Client: My target is the ribonuclease P protein component from Clostridiaceae: MNRTQALKKNREFRRVYQLGKSTANRNLVLHYLKNQTDETRVGITVSKKVGKSVVRNLVKRRIKESLRELEEKLPLGYDLVWIARAGCGEADYHTLKSAVAHLLRKNFHQKRLQSSQSKNRGESQKPGN

The starting minibinder is: DMEELVDARVHFYDVYLKKSADIATYPLKNGNSVSIDLSGVTNDETMSEAMKEMVKLFNELAQ

Predicted complex (target, then binder):
């Protein structure tokens, strides 16, 4: 059950931006919103600050491939929107894949560490769920 | 319109991550501006709430 679908419509992206949570590292912004299905949907947008359209398309393809290689790390039942920040135009594939993996681990680590450790912590950390 | 919203989000995230200003401003193509007070934003949770406010203001001001 490791299939993901694409977000295509502006309304779908806007809903994630309006209702979802967000997180970032130096390369990427990730918005995420729990949906009401067992499937995860993914949208990728590349900031104009990354470069011209040829560069932006390359970056988009690299993020898409990173998500395919990391598909088993994706949460189930989420709408995810990835935004490439300016530095992605200069980043190699390994750097972009590591940036994707970092945000997935930071926010959706529950497959491996959802056990007993976080229920009674203070609120300053993200639930990661 | 959607492209401008994406650019605004990246801008506000840049200000947040660099801690370059307490009040961040994004100029819209129509001459208006969206301003967000980031002085209370200390983590991803409070930044998420600030960005929800930003989207609301963007929708109001980007007419």
């Amino acid at each position: 059950m490791n299939r993901t679908q694409a977000l295509k419509k502006n309304r779908e992206f806007r809903r994630v931006y309006q209702l979802g949570k967000s997180t970032a590292n130096r390369n990427l912004v990730l918005h995420y919103l729990k949906n009401q299905t067992d499937e995860t949907r993914v949208g990728i947008t590349v900031s104009k600050k990354v470069g011209k359209s040829v560069v932006r398309n390359l970056v988009k393809r690299r993020i898409k491939e990173s998500l395919r290689e990391l598909e088993e790390k994706l949460p189930l039942g989420y709408d995810l929107v990835w935004i490439a920040r300016a530095g992605c135009g200069e980043a190699d594939y390994h750097t972009l894949k590591s940036a994707v993996a970092h945000l997935l681990r930071k926010n959706f680590h529950q497959k491996r560490l959802q056990s007993s450790q976080s229920k009674n912590r203070g609120e300053s950390q993200k639930p990661g769920n | 319109d959607m492209e401008e919203l994406v650019d605004a989000r990246v801008h506000f995230y840049d200000v947040y991550l660099k801690k370059s200003a307490d009040i961040a401003t994004y100029p819209l193509k129509n001459g208006n501006s969206v301003s967000i007070d980031l002085s209370g934003v200390t983590n991803d949770e409070t930044m998420s709430e600030a960005m929800k406010e930003m989207v609301k203001l963007f929708n109001e001001l980007a007419q």

How does it sit?

Consultant: Every structure and binding effect we discuss is predicted rather than measured. The binder's first helix lays Met2, Leu5, Val6 and Arg9 around target Tyr17, while its Glu3 and Asp14 pair with positively charged side chains. Its second helix runs from the target strand at Lys21 to Thr23 toward the target helix carrying Arg14 and Gln18. We compare each mutant with the best design so far, the reference.

Client: Binder Asp14 forms salt bridges with target Lys49 and Arg85. Might Asp14→Leu be expected to bind more poorly?

Consultant: Yes, far poorer binding is expected. No reliable pose emerges, probably because leucine cannot pair with those positive charges.

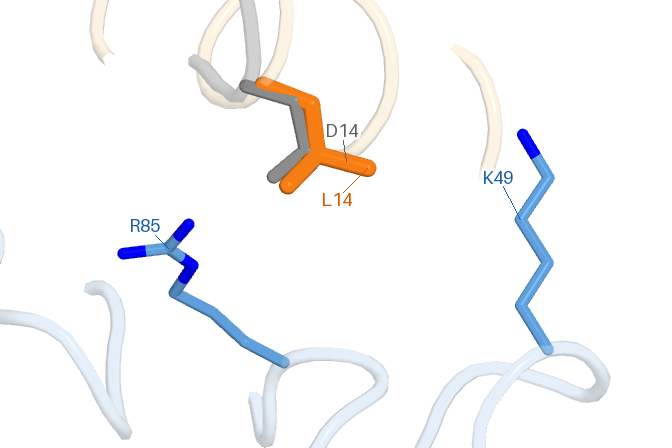
Asp14→Leu beside target Lys49 and Arg85, with the old side chain gray, the new one orange and target residues blue. In every panel, a dashed line is a polar contact in that particular model; the text goes by what most predictions agree on, which may be fewer bonds.

Client: Binder Asp44 hydrogen-bonds to target Thr23 and pairs with Lys106. Does Asp44→Ser raise, lower or preserve binding?

Consultant: It lowers predicted binding sharply, leaving the placement uncertain. Serine is shorter and neutral, so losing the salt bridge is a plausible cause.

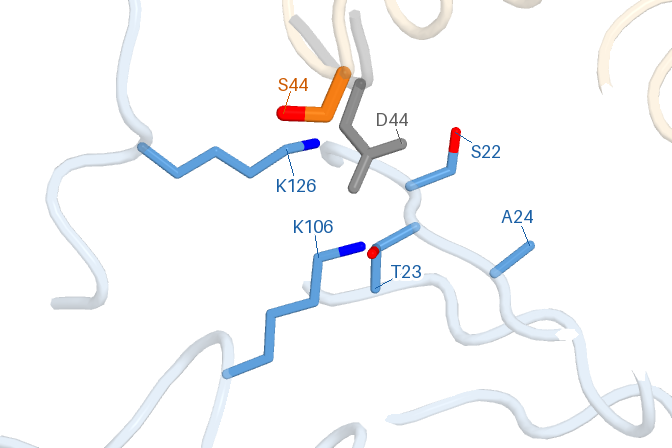
Asp44→Ser laid onto the reference pose, near target Thr23 and Lys106.

Client: After Asp14→Glu, at the position facing target Lys49 and Arg85, does the binder hold more or less avidly?

Consultant: Less avidly, the prediction suggests, and without a dependable pose. The charge survives, so aspartate's shorter reach seems to matter too.

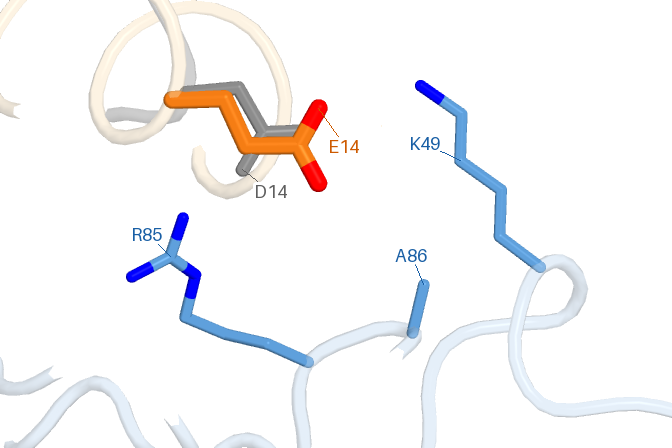
Asp14→Glu beside target Lys49, Arg85 and Ala86.

Client: Binder Tyr13 hydrogen-bonds to target Ser22 and rests against it, Ala24 and Val29. Is the Tyr13→His mutant a stronger binder?

Consultant: No, it is predicted to be weaker, and its position is unresolved. Histidine's polar ring may suit this partly hydrophobic patch poorly.

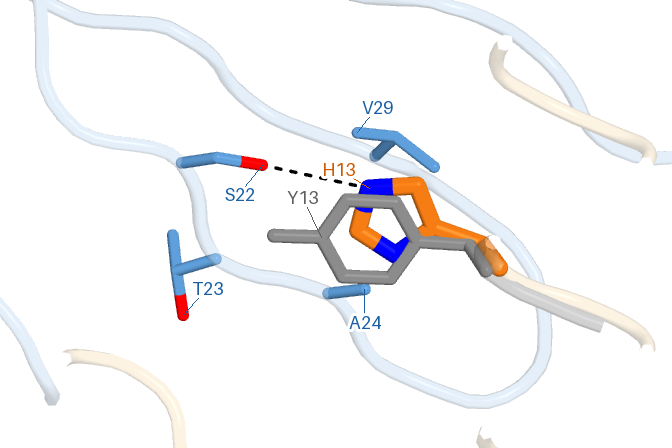
Tyr13→His near target Ser22, Ala24 and Val29.

Client: Binder Ser48 touches target Lys21 and hydrogen-bonds to the backbone and side chain of Ser22. Would Ser48→Gln be a gain or a loss?

Consultant: A large predicted loss, with no trustworthy pose. Glutamine is probably too long for a spot so close to the target strand.

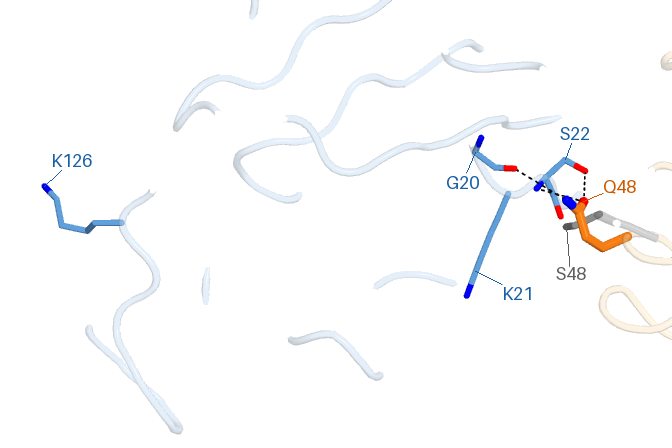
Ser48→Gln near target Gly20, Lys21 and Ser22.

Client: Might Tyr13→Val, removing the ring that meets target Ser22, Ala24 and Val29, bind more poorly?

Consultant: No, similar binding is expected, and the reference stays. Valine touches target Val29 and Arg85, while binder Met47 gains contact with target Ser22 and Thr23. That packing may offset the lost hydrogen bond.

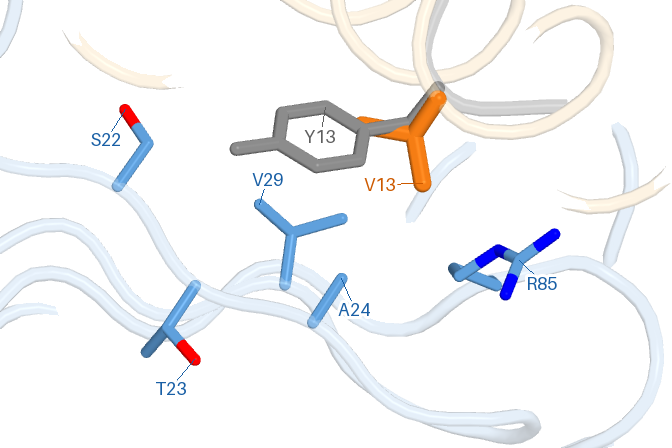
Tyr13→Val among target Ser22, Ala24, Val29 and Arg85.

Client: Binder Met2 lies against target Asn10, Arg14 and Tyr17, and binder Val10 against target Ser47. Does Met2→Trp with Val10→Tyr raise, lower or preserve binding?

Consultant: It greatly lowers modelled binding, and no clear pose remains. Either bulky ring could crowd the interface, but their effects cannot be separated.

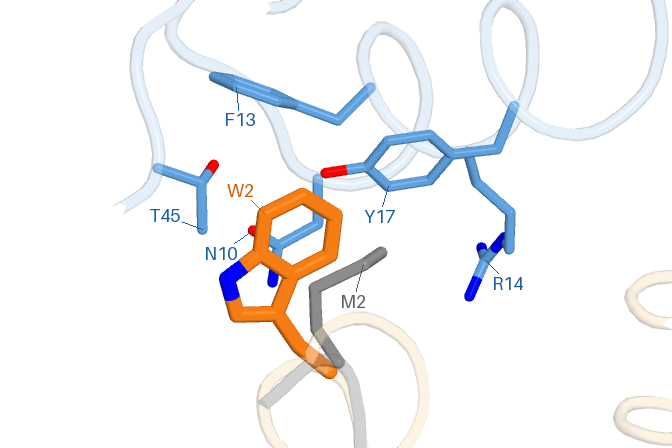
Met2→Trp near target Asn10, Phe13, Arg14 and Tyr17.

Client: Binder Val55 contacts target Tyr17 and Gln18. After Val55→Ile, is binding more or less avid?

Consultant: Apparently neither; predicted binding looks unchanged, so valine stays. Isoleucine keeps both partners, while binder Val6 loses touch with target Tyr17. The extra carbon seems to bring no net benefit.

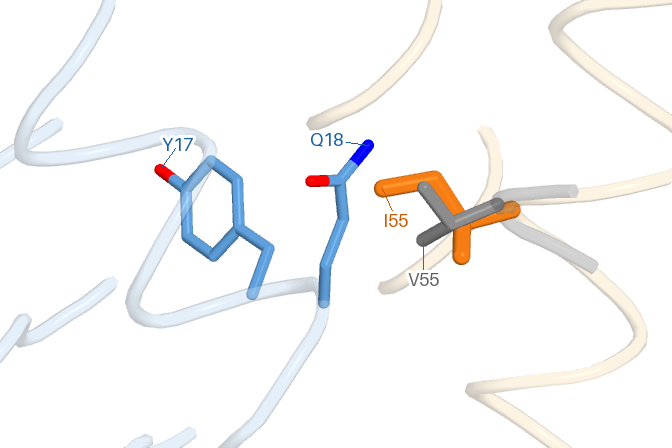
Val55→Ile beside target Tyr17 and Gln18.

Client: Binder Asp7 only grazes target Ser47 and Lys49. Is the Asp7→Pro mutant stronger?

Consultant: No, it is predicted to be much weaker, and cannot be placed with confidence. Proline lacks the backbone hydrogen used in helical bonding, so it probably distorts the first helix.

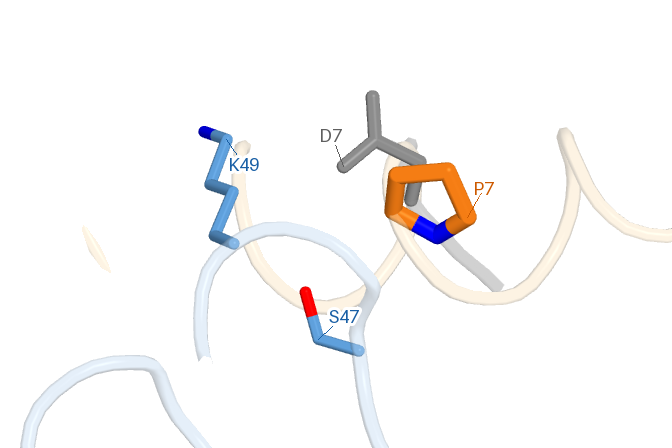
Asp7→Pro near target Ser47 and Lys49.

Client: Binder Phe12 makes no consistent contact with the target. Would Phe12→Val be a gain or a loss?

Consultant: A large predicted gain, and this mutant becomes the reference. Valine makes no lasting contact either, and binder Val6 loses its packing against target Tyr17. The contacts do not explain the improvement.

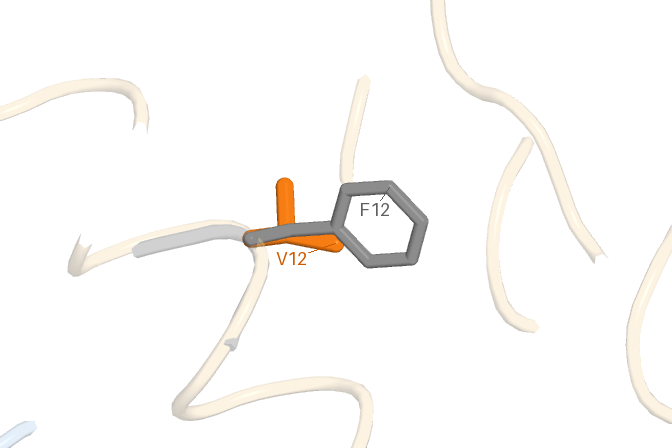
Phe12→Val, with no target residue close enough to draw.

Client: Binder Met2 now touches target Asn10, and binder Glu3 forms a salt bridge with target Lys48. Might Met2→Ala with Glu3→Gln bind more poorly?

Consultant: Yes, much poorer binding is expected. Alanine hardly reaches Asn10. Glutamine still touches Lys48 and hydrogen-bonds to the backbone of target Val46, but the salt bridge goes. Lost packing, lost charge or both could be responsible.

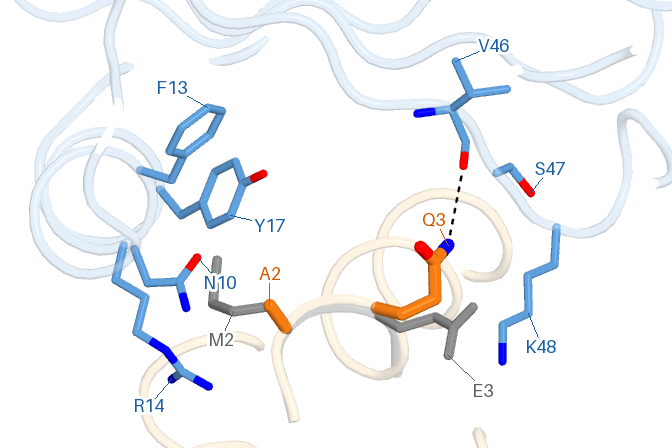
Met2→Ala and Glu3→Gln near target Asn10, Val46 and Lys48.

Client: In this reference, binder Asp7 hydrogen-bonds to target Ser47 and the Lys48 backbone, while binder Glu60 has no regular target partner. Does Asp7→Glu with Glu60→Leu raise, lower or preserve binding?

Consultant: It raises predicted binding, and both mutations enter the reference. Glu7 keeps those hydrogen bonds and also packs against both residues, while Leu60 remains without a partner. Glutamate's extra length may help, as may leucine's preference for helices, but neither mutation is tested alone.

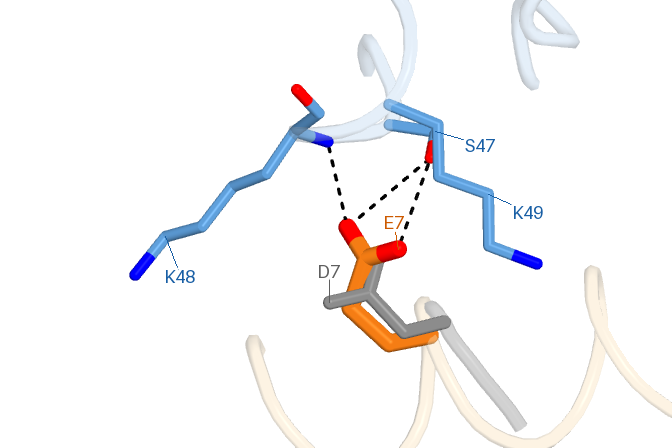
Asp7→Glu beside target Ser47, Lys48 and Lys49.

Client: Binder Asp44 currently touches and hydrogen-bonds to target Thr23. After Asp44→Gln, is binding more or less avid?

Consultant: Less avid, by the prediction. Glutamine trades the Thr23 hydrogen bond for bonds to target Tyr32 and Asn107, and binder Arg9 gains packing against target His31. As with serine, removing a negative charge near target Lys106 may be the cost.

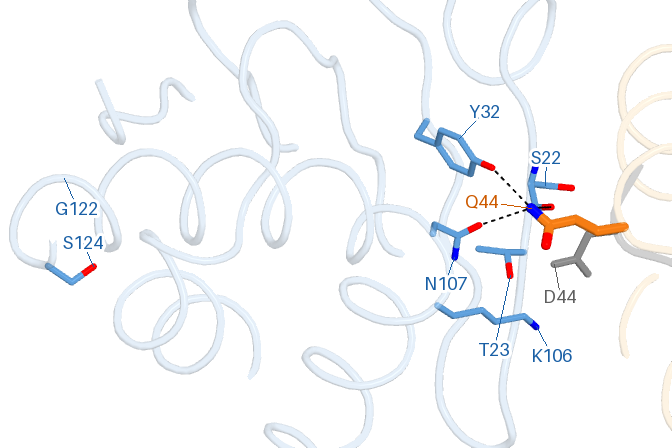
Asp44→Gln among target Thr23, Tyr32, Lys106 and Asn107.

Client: Binder Asn59 now just brushes target Arg14 and Gln18. Is the Asn59→Asp mutant a stronger binder?

Consultant: Yes, it is predicted to be stronger and becomes the reference. Aspartate forms a salt bridge with Arg14, and binder Met2 exchanges contact with target Tyr17 for Arg14. Adding a complementary charge without extra bulk is the likely benefit.

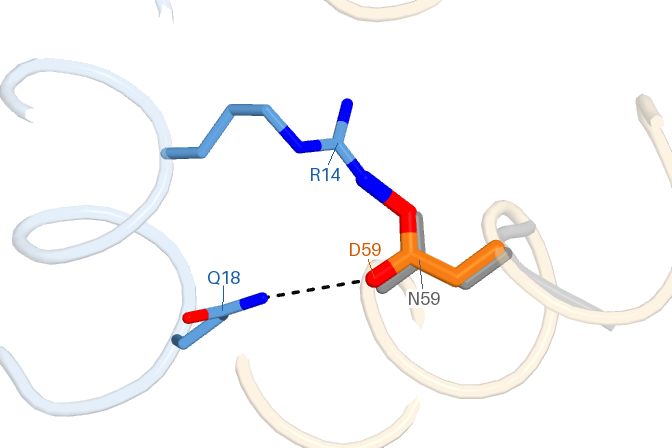
Asn59→Asp beside target Arg14 and Gln18.

Client: Binder Leu5 rests on target Tyr17, and binder Lys52 on target Leu19. Would Leu5→Gln with Lys52→Tyr be a gain or a loss?

Consultant: A predicted loss. Gln5 still meets Tyr17, but Tyr52 contacts target Gln18 instead of Leu19. Binder Met2 and Arg9 gain some packing, though Arg9 loses its hydrogen bond to target His31. That lost bond or a more polar position 5 might hurt; neither mutation can be singled out.

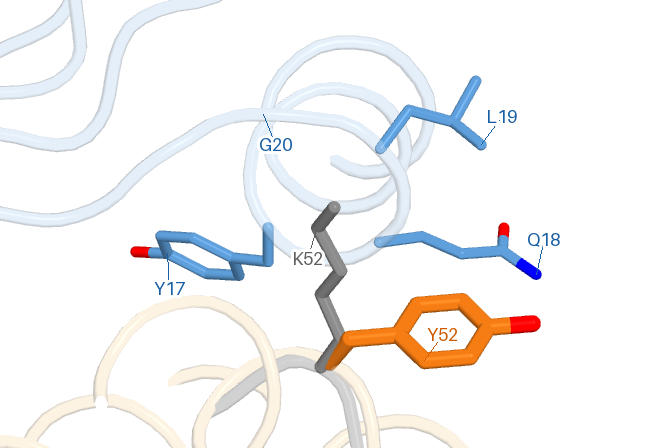
Lys52→Tyr near target Tyr17, Gln18 and Leu19.

Client: Might Leu5→Val alone, again changing the residue against target Tyr17, bind more poorly?

Consultant: Yes, far poorer binding is expected. Valine makes no stable target contact, and the pose shifts. Binder Met2 leaves target Phe13 and Arg14, and binder Glu3 loses its bridge to target Lys48. Leucine's reach probably helps seat this end of the helix.

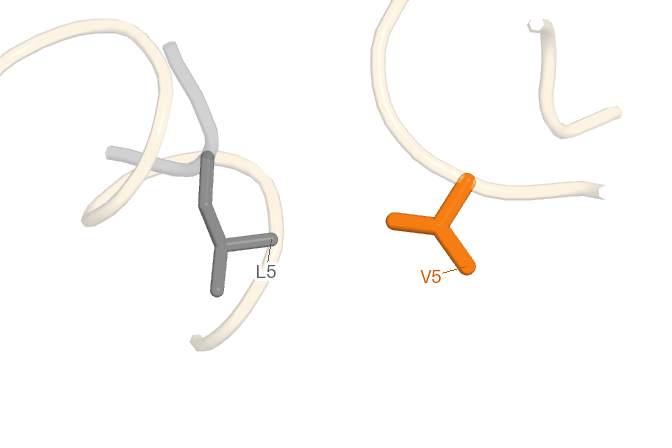
Leu5→Val with the old binder laid onto the new pose and no target residue close enough to draw.

Client: Binder Tyr13 keeps its original contacts and now also hydrogen-bonds to the target's Thr23 backbone. Binder Leu17 skims target Ala24, Asn25 and Arg85. Does Tyr13→Thr with Leu17→Ile raise, lower or preserve binding?

Consultant: It lowers computed binding greatly. Thr13 touches target Val29 and Arg85 without tyrosine's hydrogen bonds, Ile17 stays peripheral, and binder Arg9 and Met51 gain packing. Since valine is tolerated at position 13 in the starting design, size alone is an unlikely explanation. Threonine's polarity, or two beta-branched residues straining the helix, might be responsible.

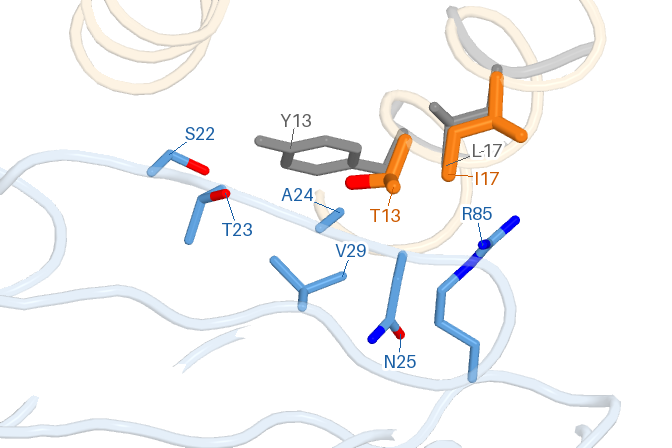
Tyr13→Thr and Leu17→Ile near target Ser22, Ala24, Val29 and Arg85.

Client: Binder Glu3 pairs with target Lys48. After Glu3→Val, is binding more or less avid?

Consultant: Apparently neither; modelled binding is about the same, so glutamate stays. Valine lies against Lys48, perhaps compensating for the salt bridge, while binder Met2 loses contact with target Phe13.

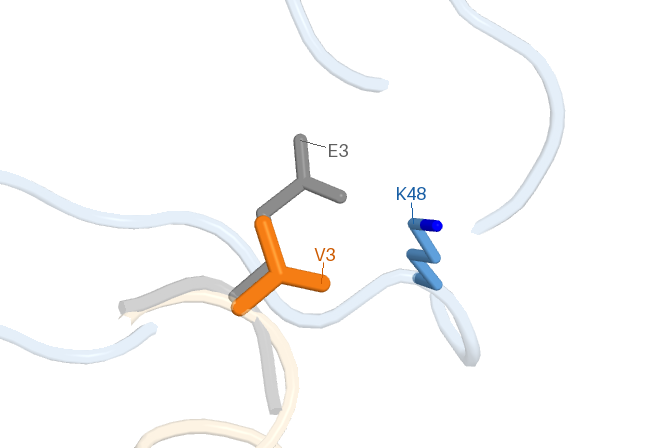
Glu3→Val beside target Lys48.

Client: Which design comes out best overall?

Consultant: The one carrying Asp7→Glu, Phe12→Val, Asn59→Asp and Glu60→Leu: DMEELVEARVHVYDVYLKKSADIATYPLKNGNSVSIDLSGVTNDETMSEAMKEMVKLFDLLAQ

It is predicted to bind far better than the start, with a confidently modelled interface.

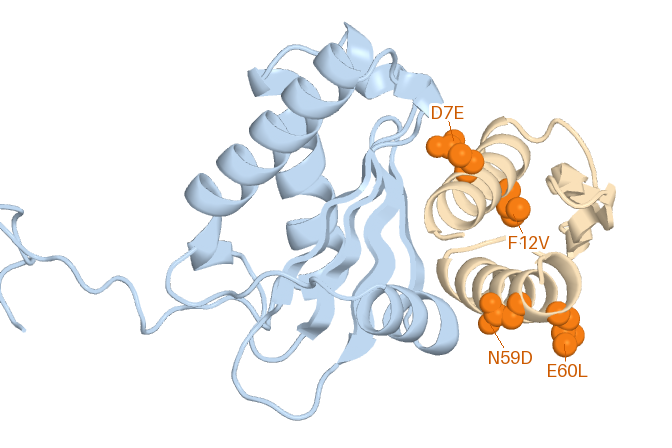
The final complex, with the target pale blue, the binder pale orange and side chains that differ from the start as orange spheres.

Client: So what does this target want from a binder?

Consultant: The predictions favor acidic side chains facing its positive charges: binder Asp14 at target Lys49 and Arg85, binder Asp44 near target Lys106, and binder Asp59 at target Arg14. The charge at binder position 3 looks replaceable.

They also favor leucine at binder position 5 to reach target Tyr17, a small serine at 48 against the target strand, and tyrosine at 13 over target Val29, with valine tolerated there in the starting design. Binder Val12 is favored for reasons the contacts do not reveal, and Glu7 and Leu60 are supported only as a pair.

They argue against proline at binder position 7, neutralizing 14 or 44, lengthening 14 or 48, shortening 5, and histidine at 13. Bulky rings at 2 and 10 look unfavorable too, at least together.